Researcher: The target is coenzyme PQQ synthesis protein D (PqqD) from Actinomycetes, possibly one domain of it: MTLSSDVTVTDTGTGMVLLNERTGRYWTLNGTGRTVVRALMSGRPVQDAVDELTTLHPAYAERVAEDVEALLTSLVEAKVVLS

The starting antibody Fv, numbered sequentially along each of its heavy (HC) and light (LC) chains, is: VH: EVQLVQSGAEVKKPGESLKISCKGSGYTFTDYFIGWVRQMPGKGLEWMGIIFPDDSDTRYSPSFQGQVTISADKSISTAYLQWSSLKASDTAMYYCARGGDDGRYLSGLGYWGQGTLVTVSS VL: QSVLTQPPSVSGAPGQRVTISCTGSSSNIGTFLGVHWYQQLPGTAPKLLIYGDNNRPSGVPDRFSGSKSGTSASLAITGLQSEDEADYYCQSYDGSSRVRVFGGGTKLTVL

In silico complex, binder last:
Amino acid sequence: MTLSSDVTVTDTGTGMVLLNERTGRYWTLNGTGRTVVRALMSGRPVQDAVDELTTLHPAYAERVAEDVEALLTSLVEAKVVLS
Amino acid sequence: EVQLVQSGAEVKKPGESLKISCKGSGYTFTDYFIGWVRQMPGKGLEWMGIIFPDDSDTRYSPSFQGQVTISADKSISTAYLQWSSLKASDTAMYYCARGGDDGRYLSGLGYWGQGTLVTVSS
Amino acid sequence: QSVLTQPPSVSGAPGQRVTISCTGSSSNIGTFLGVHWYQQLPGTAPKLLIYGDNNRPSGVPDRFSGSKSGTSASLAITGLQSEDEADYYCQSYDGSSRVRVFGGGTKLTVL
């Protein structure tokens, strides 16, 4: 699972902007989305992003994992992420 | 020990309202989700939806969205499944279930209630 | 019909190995969220057999095992016993509907 070569990432610190330079479409991601995309760009498994997001609140792990997968599905459908 | 105890069987007529319950014990109720599963007579399991009791975050399967209400009262460790107007097609067994103890990566439905049989007939 | 496809029935003789398949897509079986399997004995609530593709909860015999390859998952039962006669369901998150889904179920008959 990797970012499309058409996509440029701008890390805003509290979130992230993804721009498809071929189509001009862009997406804004919150801190959760930023954490997921940073893990993918570093070649780390998605599970690392879930662990990071739930460090202070382990009881949220299932909810966070579902939200992360929903985000990944959306990014793949938009052809921002290639699997 | 972890237990989910559901309210007793119900016999209702079409158009009536109903609220069935699932009481959790033996664990911290707000640390785990409660899911609801329908099984129509002779049929398979259907996921209805889920509630996270700590803040009432509730998520429904598309076919049940707007058809039922899932809620919880965390002060009494109880989740609910509710219909405003029952139909004969709501006749089924309804289970509540909790996530398993391994909460890191979706641990499945590790604990199940005994089921509540709901019969809706004229 | 469920988005997760299971055979309606499988059968085997005592002591044999049987497998039950669960086939879906990259948006469900193919996700990192794992596939879960449940056994439902007649007249009882379902019981978790396998979670996260291949993990057994405490108390589940090691003759039950799970695996996943791509968009298909499998439950294997070795040393088949008469008490294994039950309905078996897979479950996965489905990214398209953003909820969990069950497979249609498989009736295992022990001959």

Modeller: All structures and effects on binding here are computed predictions, not measurements.

Researcher: The first step is LC F32L, in CDR-L1. Is it likely to gain or lose affinity?

Modeller: It is predicted to lose a great deal. LC Phe32 lies against a largely hydrophobic helical patch of the target, formed by Val46, Gln47, Val50, Ala65, Val68, Glu69 and Leu72. With leucine, the antibody cannot be placed reliably. Leucine is hydrophobic too, so the broad, flat shape of the ring probably matters. The starting design remains the current lead.

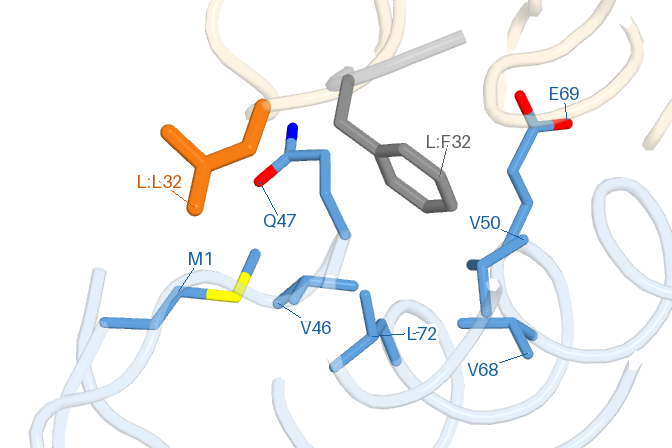
LC F32L, with the old side chain in gray, the new one in orange, and target residues including Val46, Val50, Val68 and Leu72 in blue. These views use one predicted model apiece and draw its polar contacts as dashes; only those that persist from model to model count as bonds in the text.

Researcher: Take the claim that LC F32N makes a better binder than the current lead. Do you agree?

Modeller: I disagree; it is predicted to bind far worse. The ring's contacts give way to an uncertain binding arrangement. A small polar amide is presumably a poor partner for the target's valines and leucine, which offer no side-chain hydrogen bonds in return for burying it.

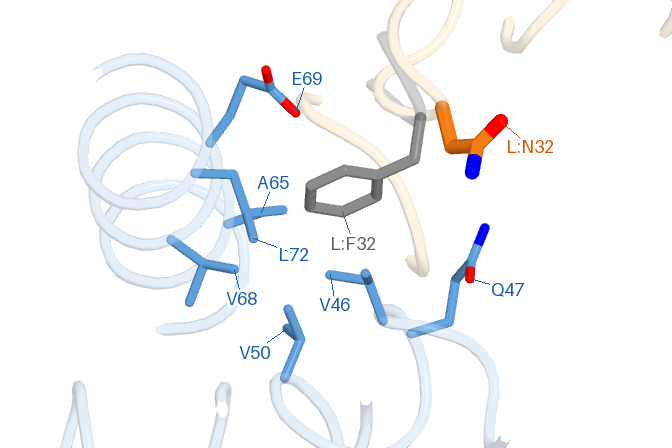
LC F32N, laid onto the earlier design's pose, beside target Val46, Val50, Val68 and Leu72.

Researcher: Would LC G95Y, in CDR-L3, strengthen the grip?

Modeller: No, the modelled grip is much weaker. LC Gly95 has no consistent target contact, and the tyrosine variant has no dependable placement, so contacts do not explain the loss. The loop may need glycine's flexibility or small size.

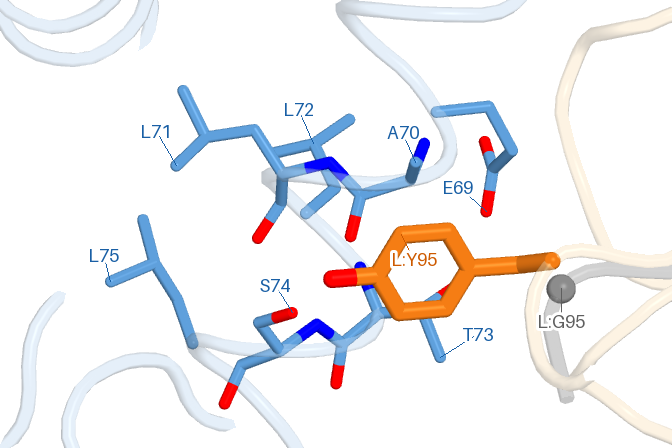
LC G95Y, superimposed on the earlier pose, with target residues Glu69 through Leu75.

Researcher: Is HC R59T, in CDR-H2, tolerated without loss of affinity?

Modeller: No, predicted affinity falls sharply. HC Arg59 forms a salt bridge with target Glu66 and rests against target Arg63 despite their like charges. Threonine leaves the complex poorly defined. It removes the repulsion, but losing arginine's reach and positive charge probably costs more.

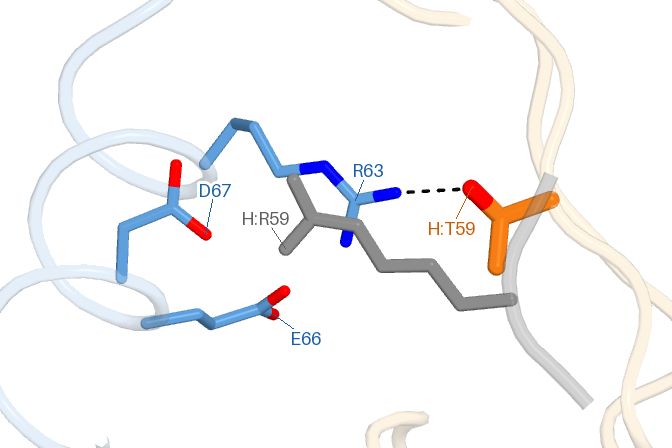
HC R59T with target Arg63, Glu66 and Asp67.

Researcher: Suppose LC R100Y goes into CDR-L3. What happens to binding?

Modeller: It is expected to weaken greatly. LC Arg100 pairs with target Glu62, whereas the variant yields no trustworthy contacts. Neutral tyrosine cannot form that salt bridge, which suggests that positive charge is useful beside this acidic stretch of helix.

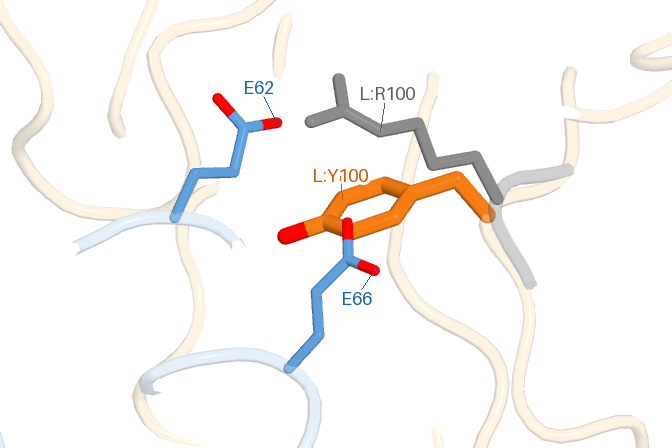
LC R100Y, overlaid on the earlier pose, with target Glu62 and Glu66.

Researcher: How do you assess HC Y105N, in CDR-H3: a gain or a loss?

Modeller: Likely neither; predicted affinity holds. HC Tyr105 leans against target Gln47, and asparagine hydrogen-bonds to that residue instead, while LC Phe32 loses its own contact with it. Glutamine's amide suits a polar partner, so the exchange appears roughly even. The replacement is not carried forward.

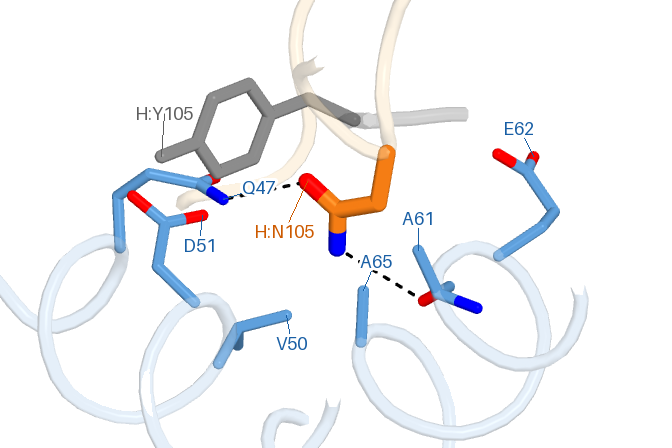
HC Y105N with target residues including Gln47, Val50 and Asp51.

Researcher: Agree or disagree: HC F52D, in CDR-H2, improves on the current lead.

Modeller: Disagree; computed binding is far worse. HC Phe52 lies against target Arg63, and aspartate leaves the docking unresolved. An acid could in principle pair with that arginine, but HC Asp54, Asp55 and Asp57 already do. Another may crowd the loop with negative charge while removing a useful packing surface.

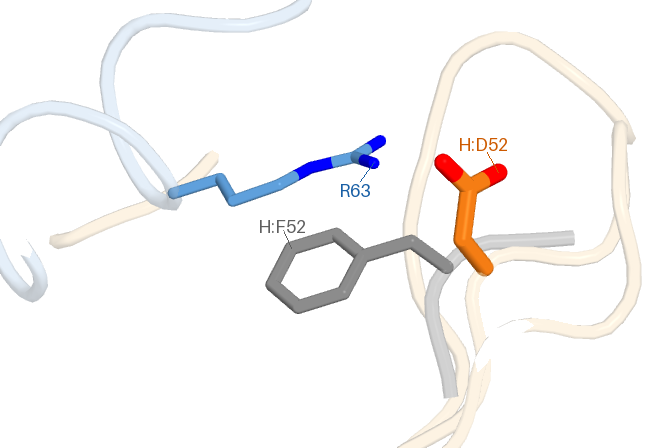
HC F52D, placed on the earlier pose, beside target Arg63.

Researcher: Would LC F32G tighten the hold on the target?

Modeller: No, it is predicted to loosen it severely. Glycine removes the whole side chain that covers target Val46, Val50, Val68 and Leu72, and no clear binding mode emerges. The patch is probably left uncovered, and the loop may also become more mobile.

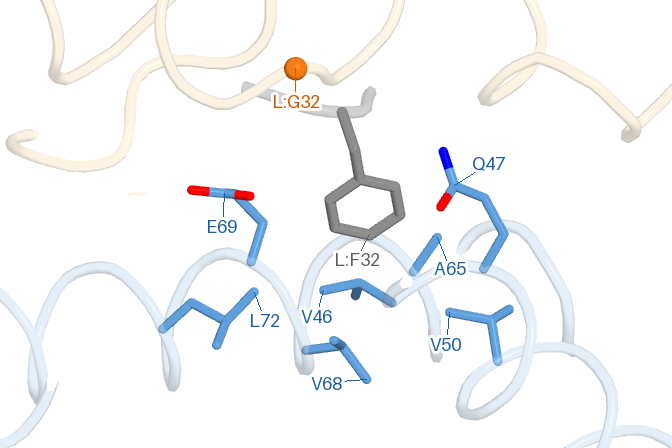
LC F32G, laid onto the earlier pose, with target Val46, Val50, Ala65, Val68 and Leu72.

Researcher: Can the binder take LC L33A, in CDR-L1, without losing affinity?

Modeller: No, predicted affinity drops, though less steeply than with the LC Phe32 replacements. LC Leu33 contacts target Ala65 and Glu69, beside the ring. The alanine variant's placement is uncertain, but a methyl group is plausibly too short to fill that edge of the patch.

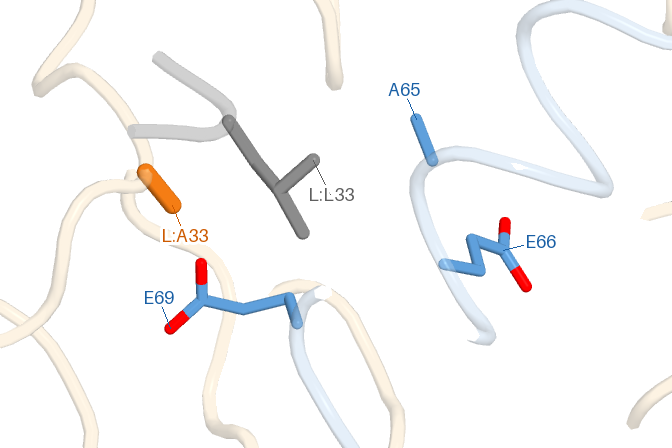
LC L33A with target Ala65, Glu66 and Glu69.

Researcher: If LC F32E is introduced, what becomes of binding?

Modeller: It weakens drastically in the prediction, with no reliable contacts to succeed the ring's. Glutamate would bring negative charge among the target's nonpolar side chains and close to its Glu69, so both burial and repulsion probably count against it.

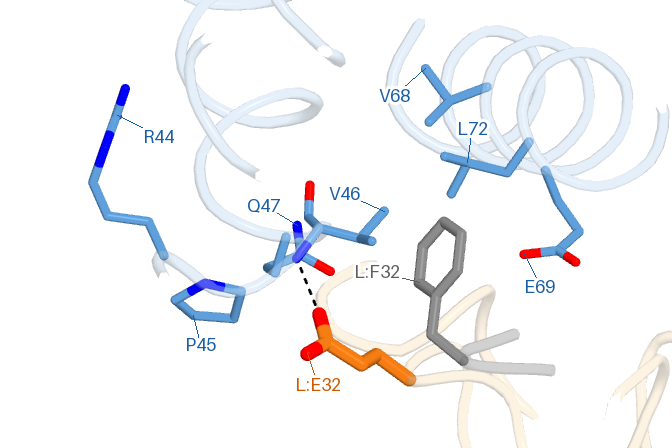
LC F32E with target residues including Arg44, Val46, Val68, Glu69 and Leu72.

Researcher: Is LC F32H likely to raise or lower affinity?

Modeller: It is predicted to lower it greatly. Histidine keeps a flat aromatic ring, yet the variant finds no settled position on the target. Its ring is smaller and more polar than phenylalanine's, suggesting that the patch around target Val50 and Val68 needs hydrophobicity and size as well as flatness.

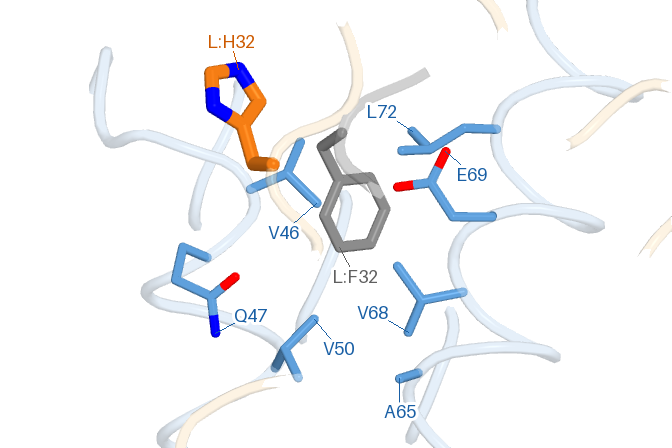
LC F32H with target Val46, Gln47, Val50, Val68 and Leu72.

Researcher: Consider the claim that HC D57V + LC G95Y + LC R98S binds better than the current lead. Does it stand?

Modeller: No, modelled binding is far worse. Valine gives up the charge that pairs HC Asp57 with target Arg63, and serine shortens LC Arg98, which only grazes target Ala70. The new contacts cannot be established. LC G95Y is very damaging alone, so this step says little about the other replacements.

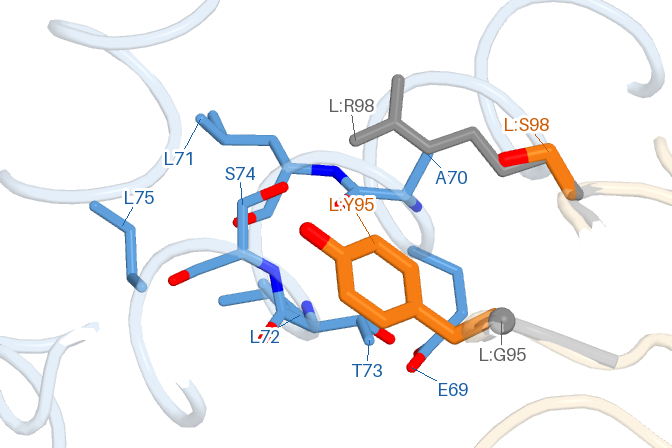
LC G95Y + LC R98S, superimposed on the earlier pose, with target Glu69 through Leu75.

Researcher: Would HC F52I + LC F32L + LC Y93F give a firmer grip?

Modeller: No, a much weaker one is predicted, with no well-defined complex. The aromatic rings facing target Arg63 and the hydrophobic patch both go, and LC Tyr93, which lies against target Glu66 and Glu69, loses its hydroxyl. LC F32L could account for the loss by itself; the others' effects cannot be separated.

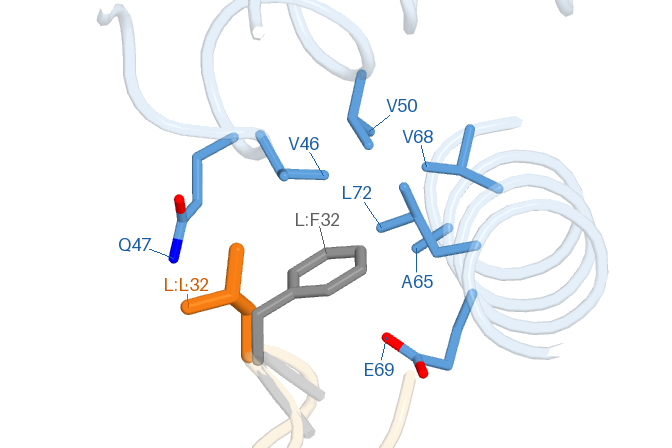
LC F32L from this combination, overlaid on the earlier pose, with target Val46, Val50, Val68 and Leu72.

Researcher: Is HC F52E + LC F32T + LC G95E tolerated?

Modeller: No, computed affinity falls heavily and the binding geometry becomes uncertain. Threonine probably covers little of the patch that LC Phe32 occupies, HC Phe52's contact with target Arg63 is given up, and the glutamates add negative charge facing a largely acidic helix. Any of these could contribute.

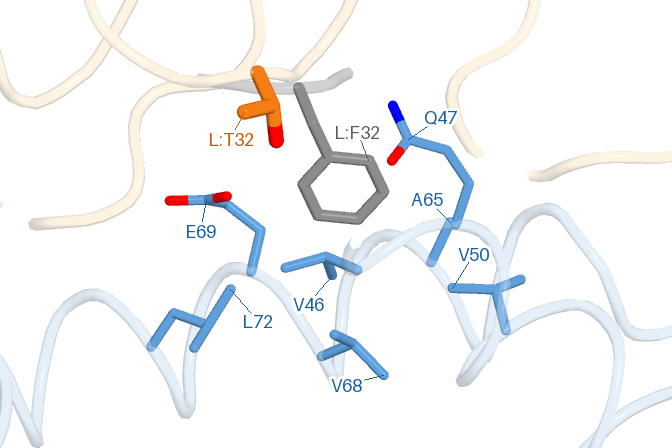
LC F32T, placed on the earlier pose, with target Val46, Val50, Val68 and Leu72.

Researcher: Suppose LC Y93V is made in CDR-L3. How does binding respond?

Modeller: Little change is predicted. Where tyrosine rests against target Glu66 and Glu69, valine only brushes Glu66. However, LC Arg98 now meets target Glu66 and Asp67, and LC Phe32 gains a backbone hydrogen bond to target Glu69 while losing contact with Gln47. These adjustments may offset the missing ring. The starting design is still the current lead.

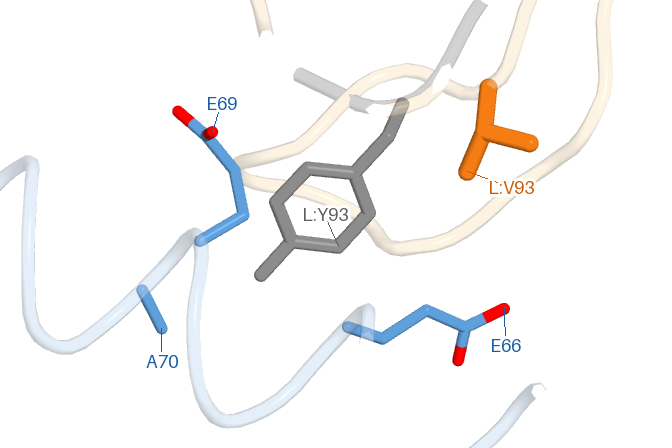
LC Y93V with target Glu66, Glu69 and Ala70.

Researcher: Is HC G103P + LC S96R + LC V99R likely to gain or lose affinity?

Modeller: It is predicted to gain a great deal, and it becomes the current lead. In CDR-L3, LC Ser96 has no stable target contact, but arginine reaches target Glu77, lying against it and forming a salt bridge. LC position 99 makes no steady contact before or after. HC Pro103 skims target Ala61 just as glycine does, though it may stiffen CDR-H3.

Elsewhere, target Tyr60 gains backbone hydrogen bonds with HC Thr30 and Asp54, and contact with HC Phe52. Salt bridges are lost from HC Asp54 to target Arg63, HC Arg59 to target Glu66, and LC Arg100 to target Glu62. The new link to Glu77 is a plausible cause of the gain, but no replacement here is tested alone.

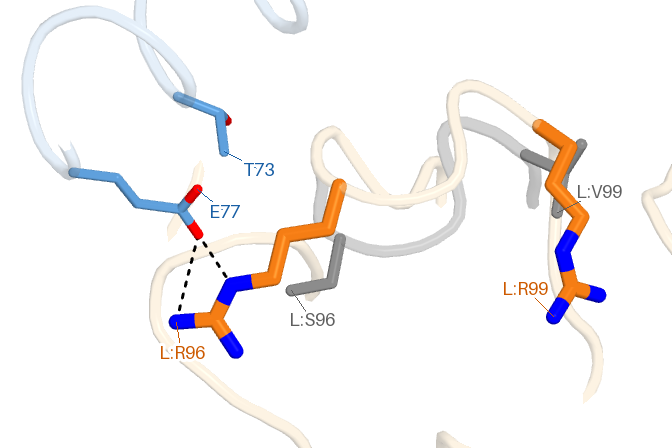
LC S96R + LC V99R with target Thr73 and Glu77.

Researcher: Agree or disagree: adding HC F33G, in CDR-H1, makes a better binder than this current lead.

Modeller: Agree; it is predicted to bind better, and the replacement is kept. HC Phe33 presses against target Glu62, whereas glycine makes a backbone hydrogen bond to it. HC Phe52 and Leu106 also gain contact with that glutamate, and LC Arg100 recovers its salt bridge to it, although the recently gained contacts with target Tyr60 disappear. Removing the ring seems to give the acid room to meet better-suited partners.

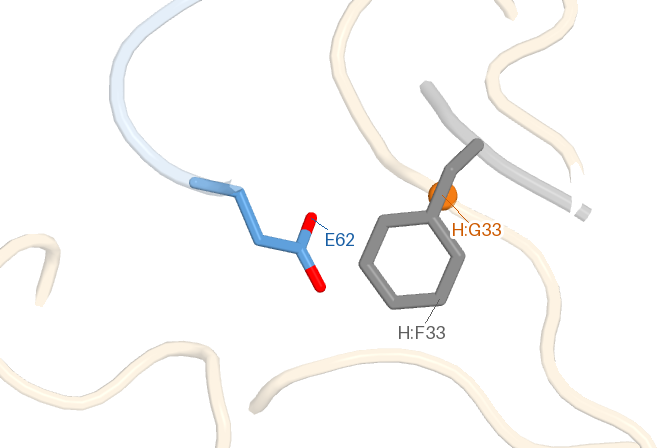
HC F33G with target Glu62.

Researcher: Would HC D57E + HC L106P + LC Y93D strengthen the current lead's grip?

Modeller: No, the predicted grip is far weaker, so these replacements are dropped. HC Glu57 keeps the salt bridge to target Arg63 but not aspartate's packing, and HC Pro106 still contacts target Glu62. LC Tyr93, which in the current lead lies along target Glu66 and Glu69 and hydrogen-bonds to the Glu66 backbone, becomes an aspartate close to that same acid. Target Glu66 also loses contact with LC Leu33 and gains a salt bridge with HC Arg59.

Since valine is tolerated at LC position 93 in the starting design, repulsion is a likelier explanation than loss of the ring, though the HC replacements may share the blame.

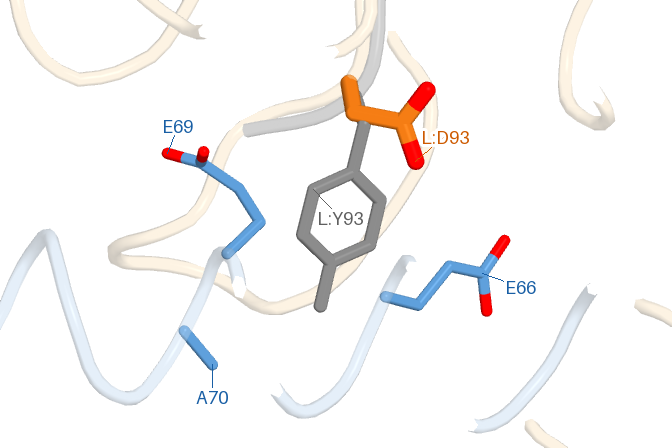
LC Y93D with target Glu66, Glu69 and Ala70.

Researcher: Which design is best overall?

Modeller: The one carrying HC F33G + HC G103P + LC S96R + LC V99R. It is predicted to bind far better than the start, with a confidently modelled interface. Its sequence is: VH: EVQLVQSGAEVKKPGESLKISCKGSGYTFTDYGIGWVRQMPGKGLEWMGIIFPDDSDTRYSPSFQGQVTISADKSISTAYLQWSSLKASDTAMYYCARGGDDPRYLSGLGYWGQGTLVTVSS VL: QSVLTQPPSVSGAPGQRVTISCTGSSSNIGTFLGVHWYQQLPGTAPKLLIYGDNNRPSGVPDRFSGSKSGTSASLAITGLQSEDEADYYCQSYDGRSRRRVFGGGTKLTVL

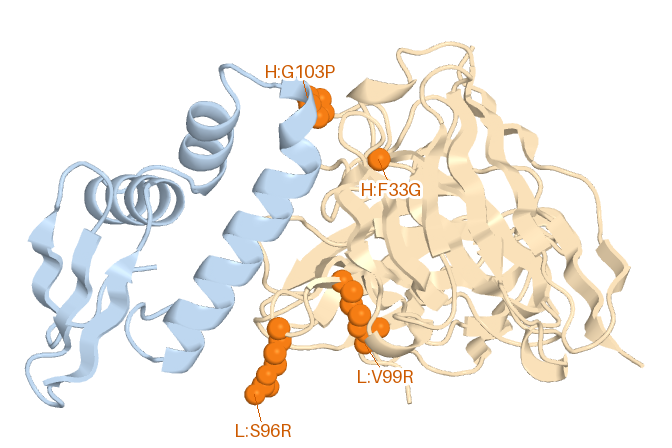
The whole final complex, with the target in pale blue, the binder in pale orange, and side chains that differ from the start as orange spheres.

Researcher: What does this target want from a binder?

Modeller: The predictions favor a hydrophobic anchor flanked by complementary charges. LC Phe32 covers the patch around target Val46, Val50, Val68 and Leu72, supported by LC Leu33. HC Phe52, Asp55 and Asp57 give target Arg63 an aromatic surface and acidic partners. Arginines meet the target's acids: in the final design, HC Arg59 pairs with Asp67, LC Arg100 with Glu62 and Glu66, and LC Arg96 with Glu77. Glycine is favored over phenylalanine at HC position 33, while HC 105 accepts asparagine and LC 93 accepts valine, at least in the starting design.

The predictions argue against smaller or more polar side chains at LC 32, trimming LC Leu33, tyrosine at LC 95, and giving up HC Arg59 or LC Arg100. They also disfavor an acid at HC 52 and, less certainly, at LC 93.